Scientist: A leucine sits near the end of a helix on elongation factor 1-beta, just past two glutamates and a lysine. How does an antibody Fv fare against that patch?

The target is: MGMVAMTYKLNPNSEVEDINAESIAEAVKSLASDSYDIQAVDVKPLAFGLKFVQVHVVMSDKEGGLSDAFEEKMSLIHGVGEIEVLSMGLL

The starting Fv is: VH: EVQLVESGGGLVQPKGSLKLSCAASGFILRHFNMNWVRQAPGKGLEWVARILMKYKGYVTYYADSVKDRFTISRDDSQSMLYLQMNNLKTEDTAMYYCVRMSDGYWGQGTSVTVSS VL: DIQMTQSPASLSASVGETVTITCRASGNIDNALAWFQQKQGKSPQLLVYNANNLADGVPSRFSGSGSGTQYSLKINSLQPEDFGSYYCQHFYKYPYTFGGGTKLEIK

Folding the sequences together gives this model.
């Protein structure tokens, strides 16, 4: 069975005022499930006092679209803008 | 401000073709997956197709009802999403919506009528 | 494919009442579920995402709940502007199917 390790960078949404990166990080942690093994969620400095959230998650690659669903869940969180894939690795 | 504006709908005969367009503005299209959703008159919503963003390889997915007849595509440099519809059937009559599922943005729709 | 069974298909209620609409998935969708409101002649609007989070600008009288295969949308203290149709959609795996819809009429 194939497993994929994904590392994401969640950029702040430029159209949202007063983004709380720590609240975003907590919302991401709540996405953990049997499908998504969240390894780490870190808040990191970006620029000009802004922060971003970095997410490490492991999921199965056999169900097709599990990474797509996880990315959609994160993209819907208040304050999350562009989601970048920093790395992807088969395990 | 995010905007999605569909166009290209109209009246077409069965077995005909149409190409729908969706002009995206207010965001960088290449960073987002995009979808088409349709709604037949007086009916519910039906997911039609999805095309993934550039770094996901532009992979496409289709509902069984349109597979092999419809082709979703995009031109990120022009901020355009497309739906090529071939071999149209009366069952394809619907309002077609361009959708960015992240943040839940829908266009106003473009109407397609397939009738002899 | 995961099928979404939405109930009821139609509902009449008075202003000030509380109503609940349900969606049942034919398989686990892991809270990858959204609720939409569609007013007549308009595009759908996102109400709830990830099963239980309100979208921006949505009044707090709306709430979503559920897990696994069973999900609900609750509308407390109905207002005249809540008239319209409601749809659930999952986005767990392809295809991203919708429920059949619920038409809410205010009496």

Colleague: We have only predictions: every structure, and every verdict on whether binding rises, falls or holds, is computed rather than measured. Numbering runs sequentially along the target, heavy chain (HC) and light chain (LC). That leucine is target L76.

Scientist: What does LC Y49P do?

Colleague: It ranks far lower. This framework tyrosine lies against target L76 and I77 and hydrogen-bonds to the L76 backbone. Proline offers neither the reach nor the hydroxyl, and the mutant has no reliable placement.

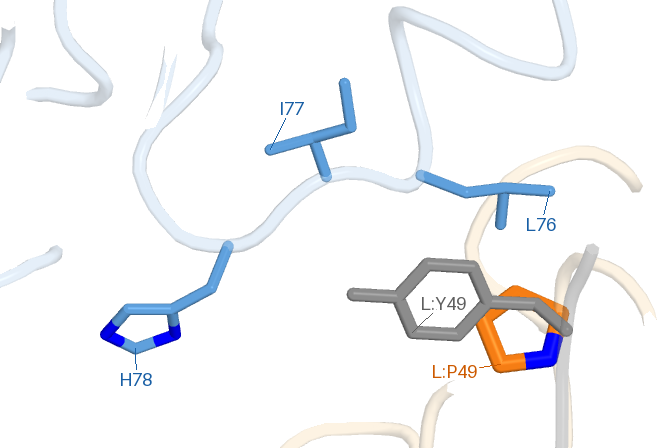
LC Y49P is overlaid on the parent's pose by target L76, I77 and H78, with the old side chain gray, the new orange and the target blue. Each close-up shows one of several predicted models, with close polar atoms joined by dashes; the text goes by what most predictions agree on, which may be fewer bonds.

Scientist: And LC F91D, in CDR-L3?

Colleague: That is predicted to be strongly deleterious. The phenylalanine rests on target E72, K73 and L76, while the mutant's pose is uncertain. Aspartate probably loses that nonpolar cover and brings a negative charge close to E72.

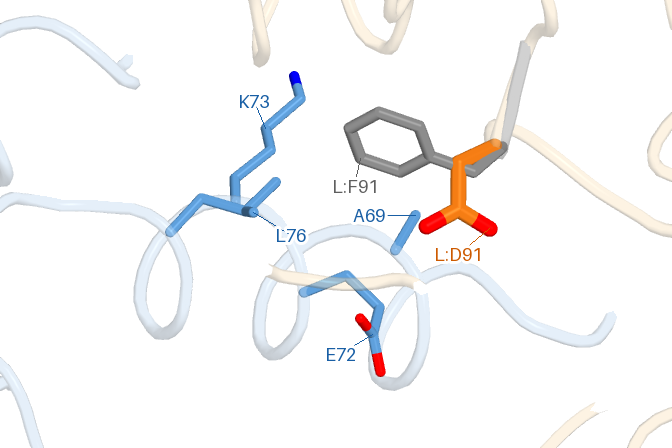
LC F91D is overlaid on the parent's pose near target E72, K73 and L76.

Scientist: What about HC S102I?

Colleague: It is predicted to bind much worse. This CDR-H3 serine makes a backbone hydrogen bond with target E72. No dependable pose emerges with isoleucine, whose branched bulk may not fit so near the helix.

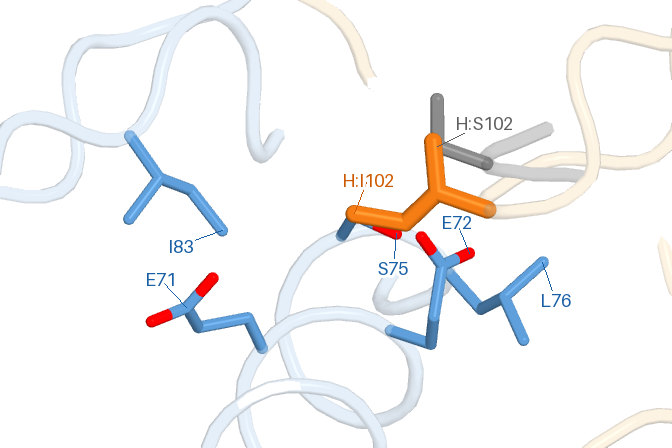
HC S102I is overlaid on the parent's pose near target E72, S75 and L76.

Scientist: How does HC G26Y fare?

Colleague: It is predicted to be neutral. Glycine and tyrosine alike only graze target E15, so this CDR-H1 position seems peripheral. HC Y55 loses its contact with target V85, at no evident cost. The parent sequence stays.

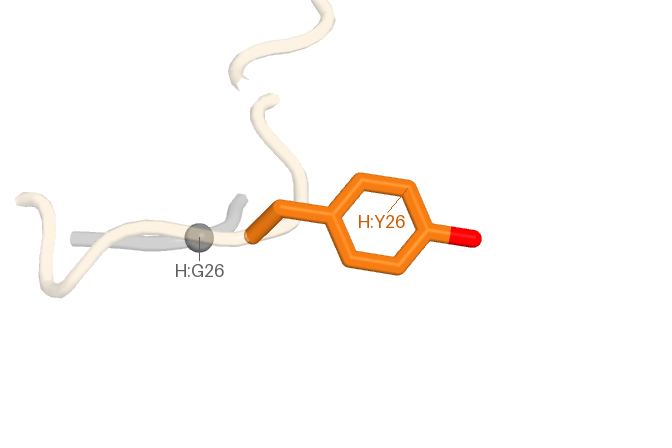
HC G26Y is shown with no target residue near enough to draw.

Scientist: Take HC D103A + LC D30V + LC F91A.

Colleague: The mutant ranks much lower and cannot be placed with confidence. HC D103 only brushes the target, but LC D30 hydrogen-bonds to target S33 and forms a salt bridge with K73. Valine can do neither, and alanine lacks the ring of LC F91. The blame can't be apportioned.

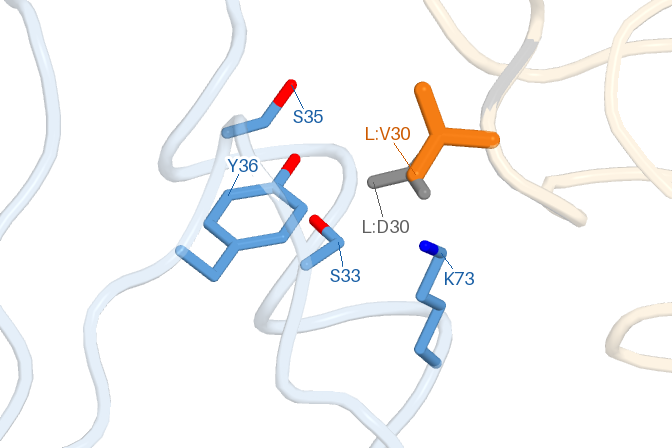
LC D30V is overlaid on the parent's pose near target S33 and K73.

Scientist: And HC H31Y + HC Y55H?

Colleague: Together they are predicted to diminish binding. HC Y31 lies against target E82, as the histidine does. In CDR-H2, HC Y55 rests on target V85, whereas histidine merely skims the strand from E82 to V85. Looser packing may matter, but neither mutation is isolated.

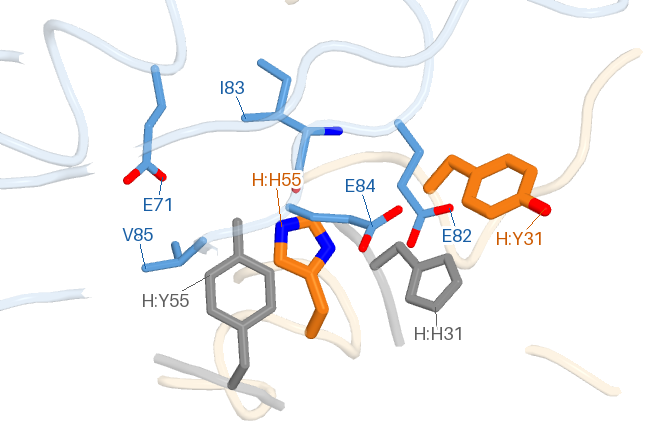
HC H31Y + HC Y55H are shown beside target E82 through V85.

Scientist: What happens with LC Y94Q?

Colleague: It ranks far lower. The CDR-L3 tyrosine hydrogen-bonds to target D68, and with glutamine the pose is unresolved. Glutamine can donate hydrogen bonds too, so the ring's reach or rigidity may count.

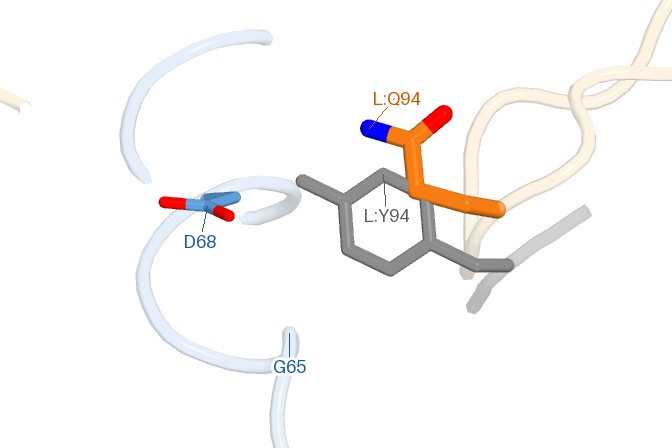
LC Y94Q is shown near target G65 and D68.

Scientist: How about HC G104Y + LC N50Y + LC D56E?

Colleague: That is predicted to bind far worse, with no trustworthy pose. In the parent sequence, LC N50 hydrogen-bonds to the backbone of target K73, LC D56 bonds to target H78, and HC G104 has no lasting contact. Either tyrosine could crowd the interface, but the cause is unsettled.

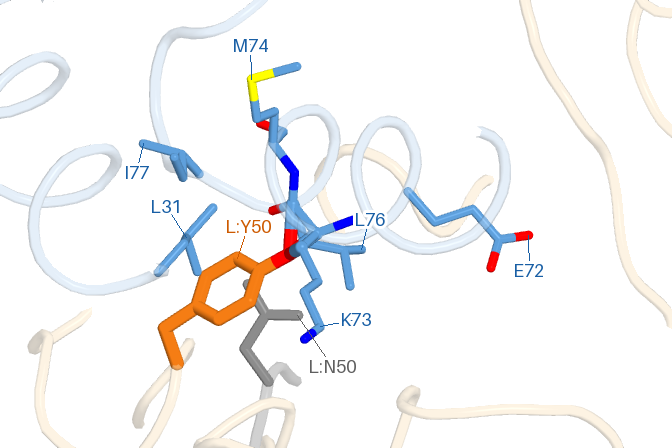
LC N50Y is shown near target K73, L76 and I77.

Scientist: What does HC D103H do?

Colleague: It is predicted to boost binding greatly. The aspartate only brushes target N13, S75 and L76. Histidine lies against L76 and hydrogen-bonds to the backbone of S75 and V80, while HC S102 gains a bond to the S75 backbone. Backbone carbonyls at a helix's end welcome donors, which plausibly favors histidine over a carboxylate. This becomes the parent sequence.

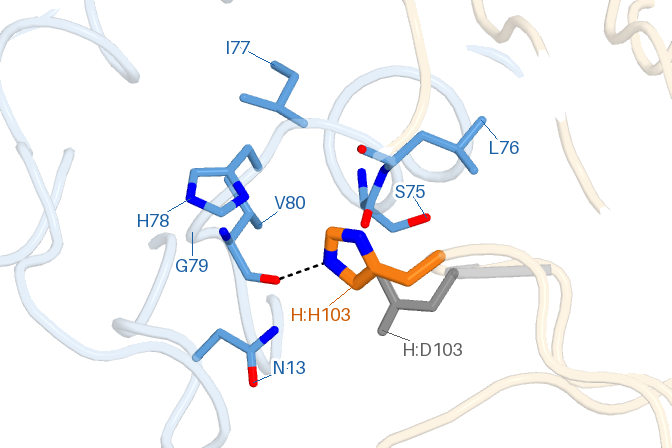
HC D103H is shown with target S75, L76 and V80.

Scientist: And HC Y55R + HC Y105K?

Colleague: The pair ranks about level, so the parent sequence stands. HC Y55 by now only grazes target E84. Arginine forms a salt bridge with target E71 and bonds to the I83 backbone, while HC 105 just skims target E15 with either residue. The cost of shedding water may offset those new bonds.

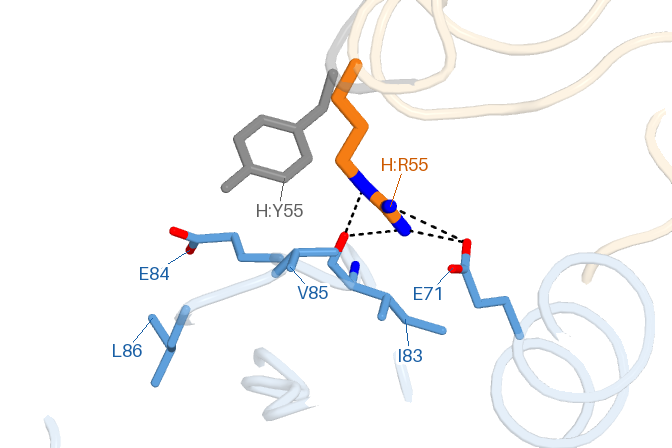
HC Y55R is shown near target E71 and I83.

Scientist: What about HC Y55L?

Colleague: It ranks lower. Leucine swaps the tyrosine's faint contact with target E84 for faint ones with E82 and I83, which hardly explains the drop.

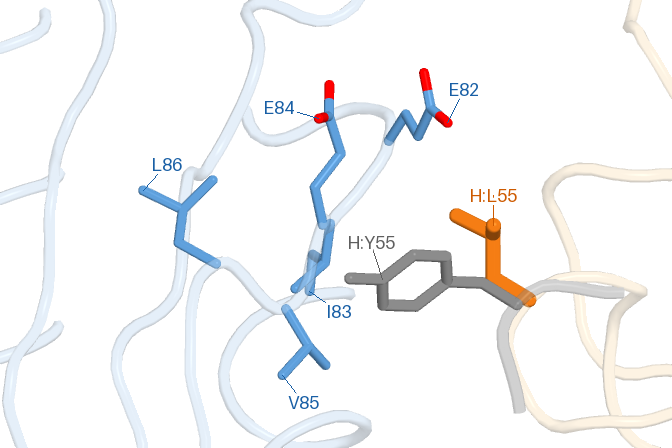
HC Y55L is shown beside target E82, I83 and E84.

Scientist: And LC Y49M?

Colleague: It is predicted to diminish binding sharply. Methionine keeps the tyrosine's contact with target L76 but loses I77. A flexible chain apparently covers the pair less well than a flat ring.

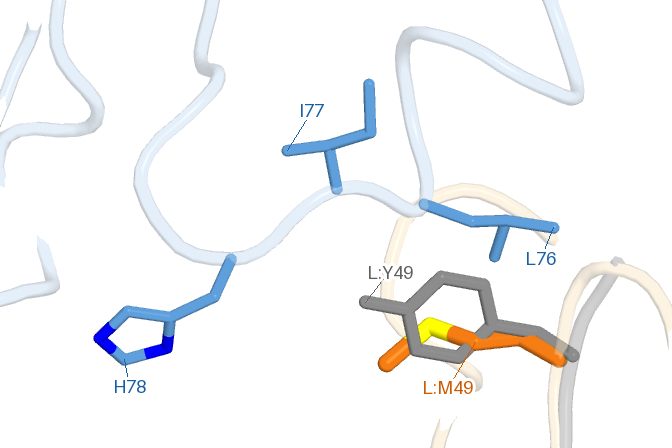
LC Y49M is shown near target L76 and I77.

Scientist: How does HC L52H + LC Y92M do?

Colleague: It is predicted to be beneficial, and becomes the parent sequence. HC L52 scarcely reaches target D68, whereas histidine hydrogen-bonds to it. LC Y92 bonds to target S35 and rests on L66, while methionine keeps only light contacts there. Giving the acid a polar partner may drive the gain, but neither mutation appears alone.

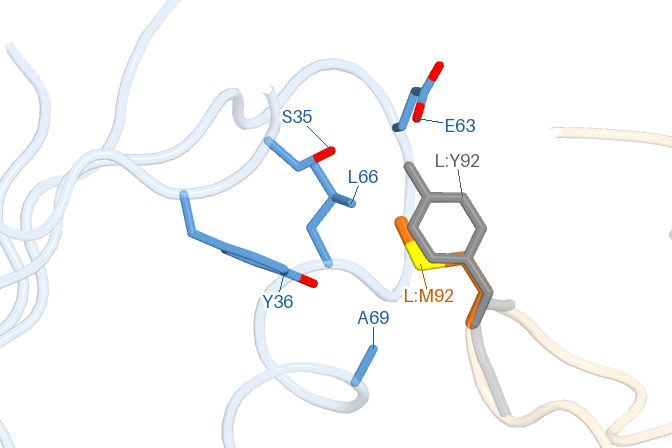
LC Y92M is shown near target S35 and L66.

Scientist: And HC F27D + HC Y55L + LC D56Q?

Colleague: It ranks higher, and all three carry forward. HC 27 loses its slight contact with target E15, and HC 55 shifts its packing from target E84 to E82. LC 56 now lies against target H78 instead of hydrogen-bonding to it. HC H31 gains a bond to target E82, and HC H103 bonds to the target G79 backbone but leaves L76. HC K56 loses its salt bridge to target D68 and its packing against E71. Since HC Y55L alone ranks lower in an earlier parent, context probably matters, and no single mutation gets the credit.

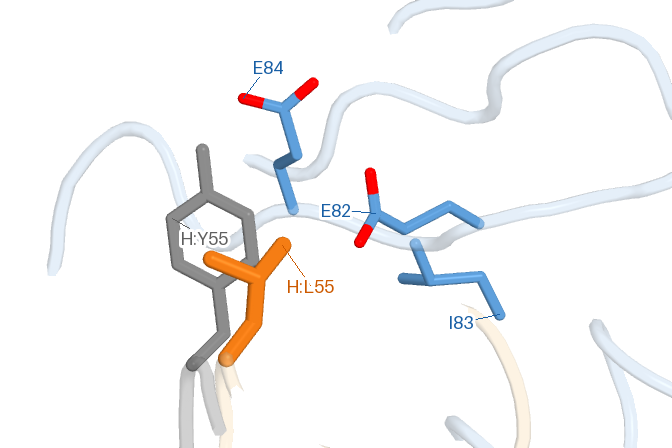
HC Y55L is shown beside target E82 and E84.

Scientist: What does LC Y49R do?

Colleague: It is predicted to bind much worse, without a credible pose. The tyrosine covers target L76 and I77, a nonpolar pair that probably suits a charged arginine poorly.

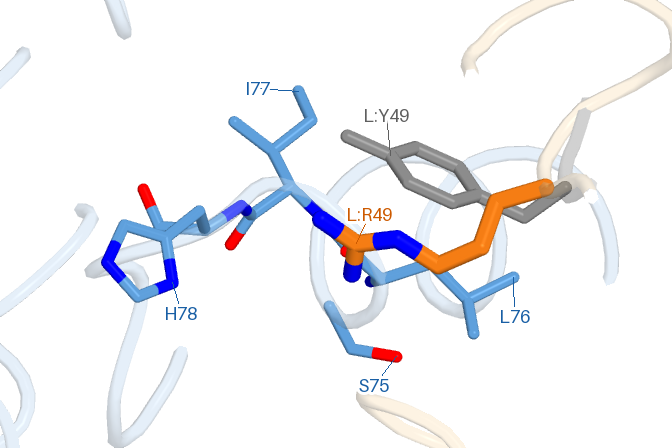
LC Y49R is overlaid on the parent's pose near target L76 and I77.

Scientist: Which design comes out best?

Colleague: The one with HC F27D + HC L52H + HC Y55L + HC D103H + LC D56Q + LC Y92M. It ranks far higher than the start, with a confidently modelled interface.

Its sequence is: VH: EVQLVESGGGLVQPKGSLKLSCAASGDILRHFNMNWVRQAPGKGLEWVARIHMKLKGYVTYYADSVKDRFTISRDDSQSMLYLQMNNLKTEDTAMYYCVRMSHGYWGQGTSVTVSS VL: DIQMTQSPASLSASVGETVTITCRASGNIDNALAWFQQKQGKSPQLLVYNANNLAQGVPSRFSGSGSGTQYSLKINSLQPEDFGSYYCQHFMKYPYTFGGGTKLEIK

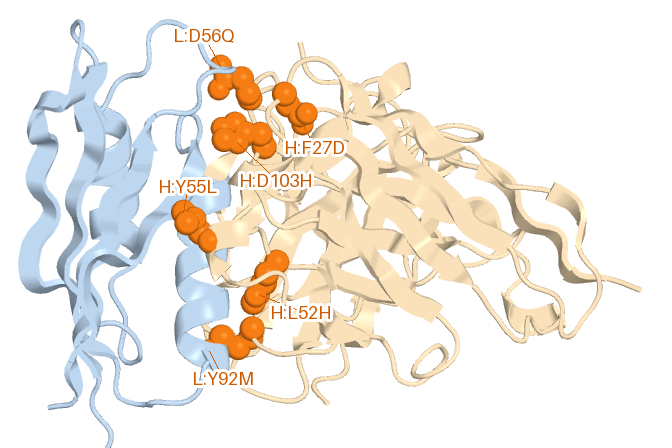
The final complex shows the target pale blue, the binder pale orange and the changed side chains as orange spheres.

Scientist: So what does this target want?

Colleague: The predictions favor aromatic rings at LC 49 and LC 91, covering target L76 and its neighbors. They favor a small residue at HC 102 and histidine at HC 103, bonding to the target backbone where the helix ends. Around that core, the best model pairs opposite charges: LC D30 with target K73, and HC R50, K56 and R100 with target E72, E71 and E15, respectively. Tyrosine is preferred to glutamine at LC 94, although its bond to target D68 isn't evident in the final model. HC 55 appears to depend on context. The predictions argue against proline or methionine at LC 49, charge in place of either core ring, and branched bulk at HC 102.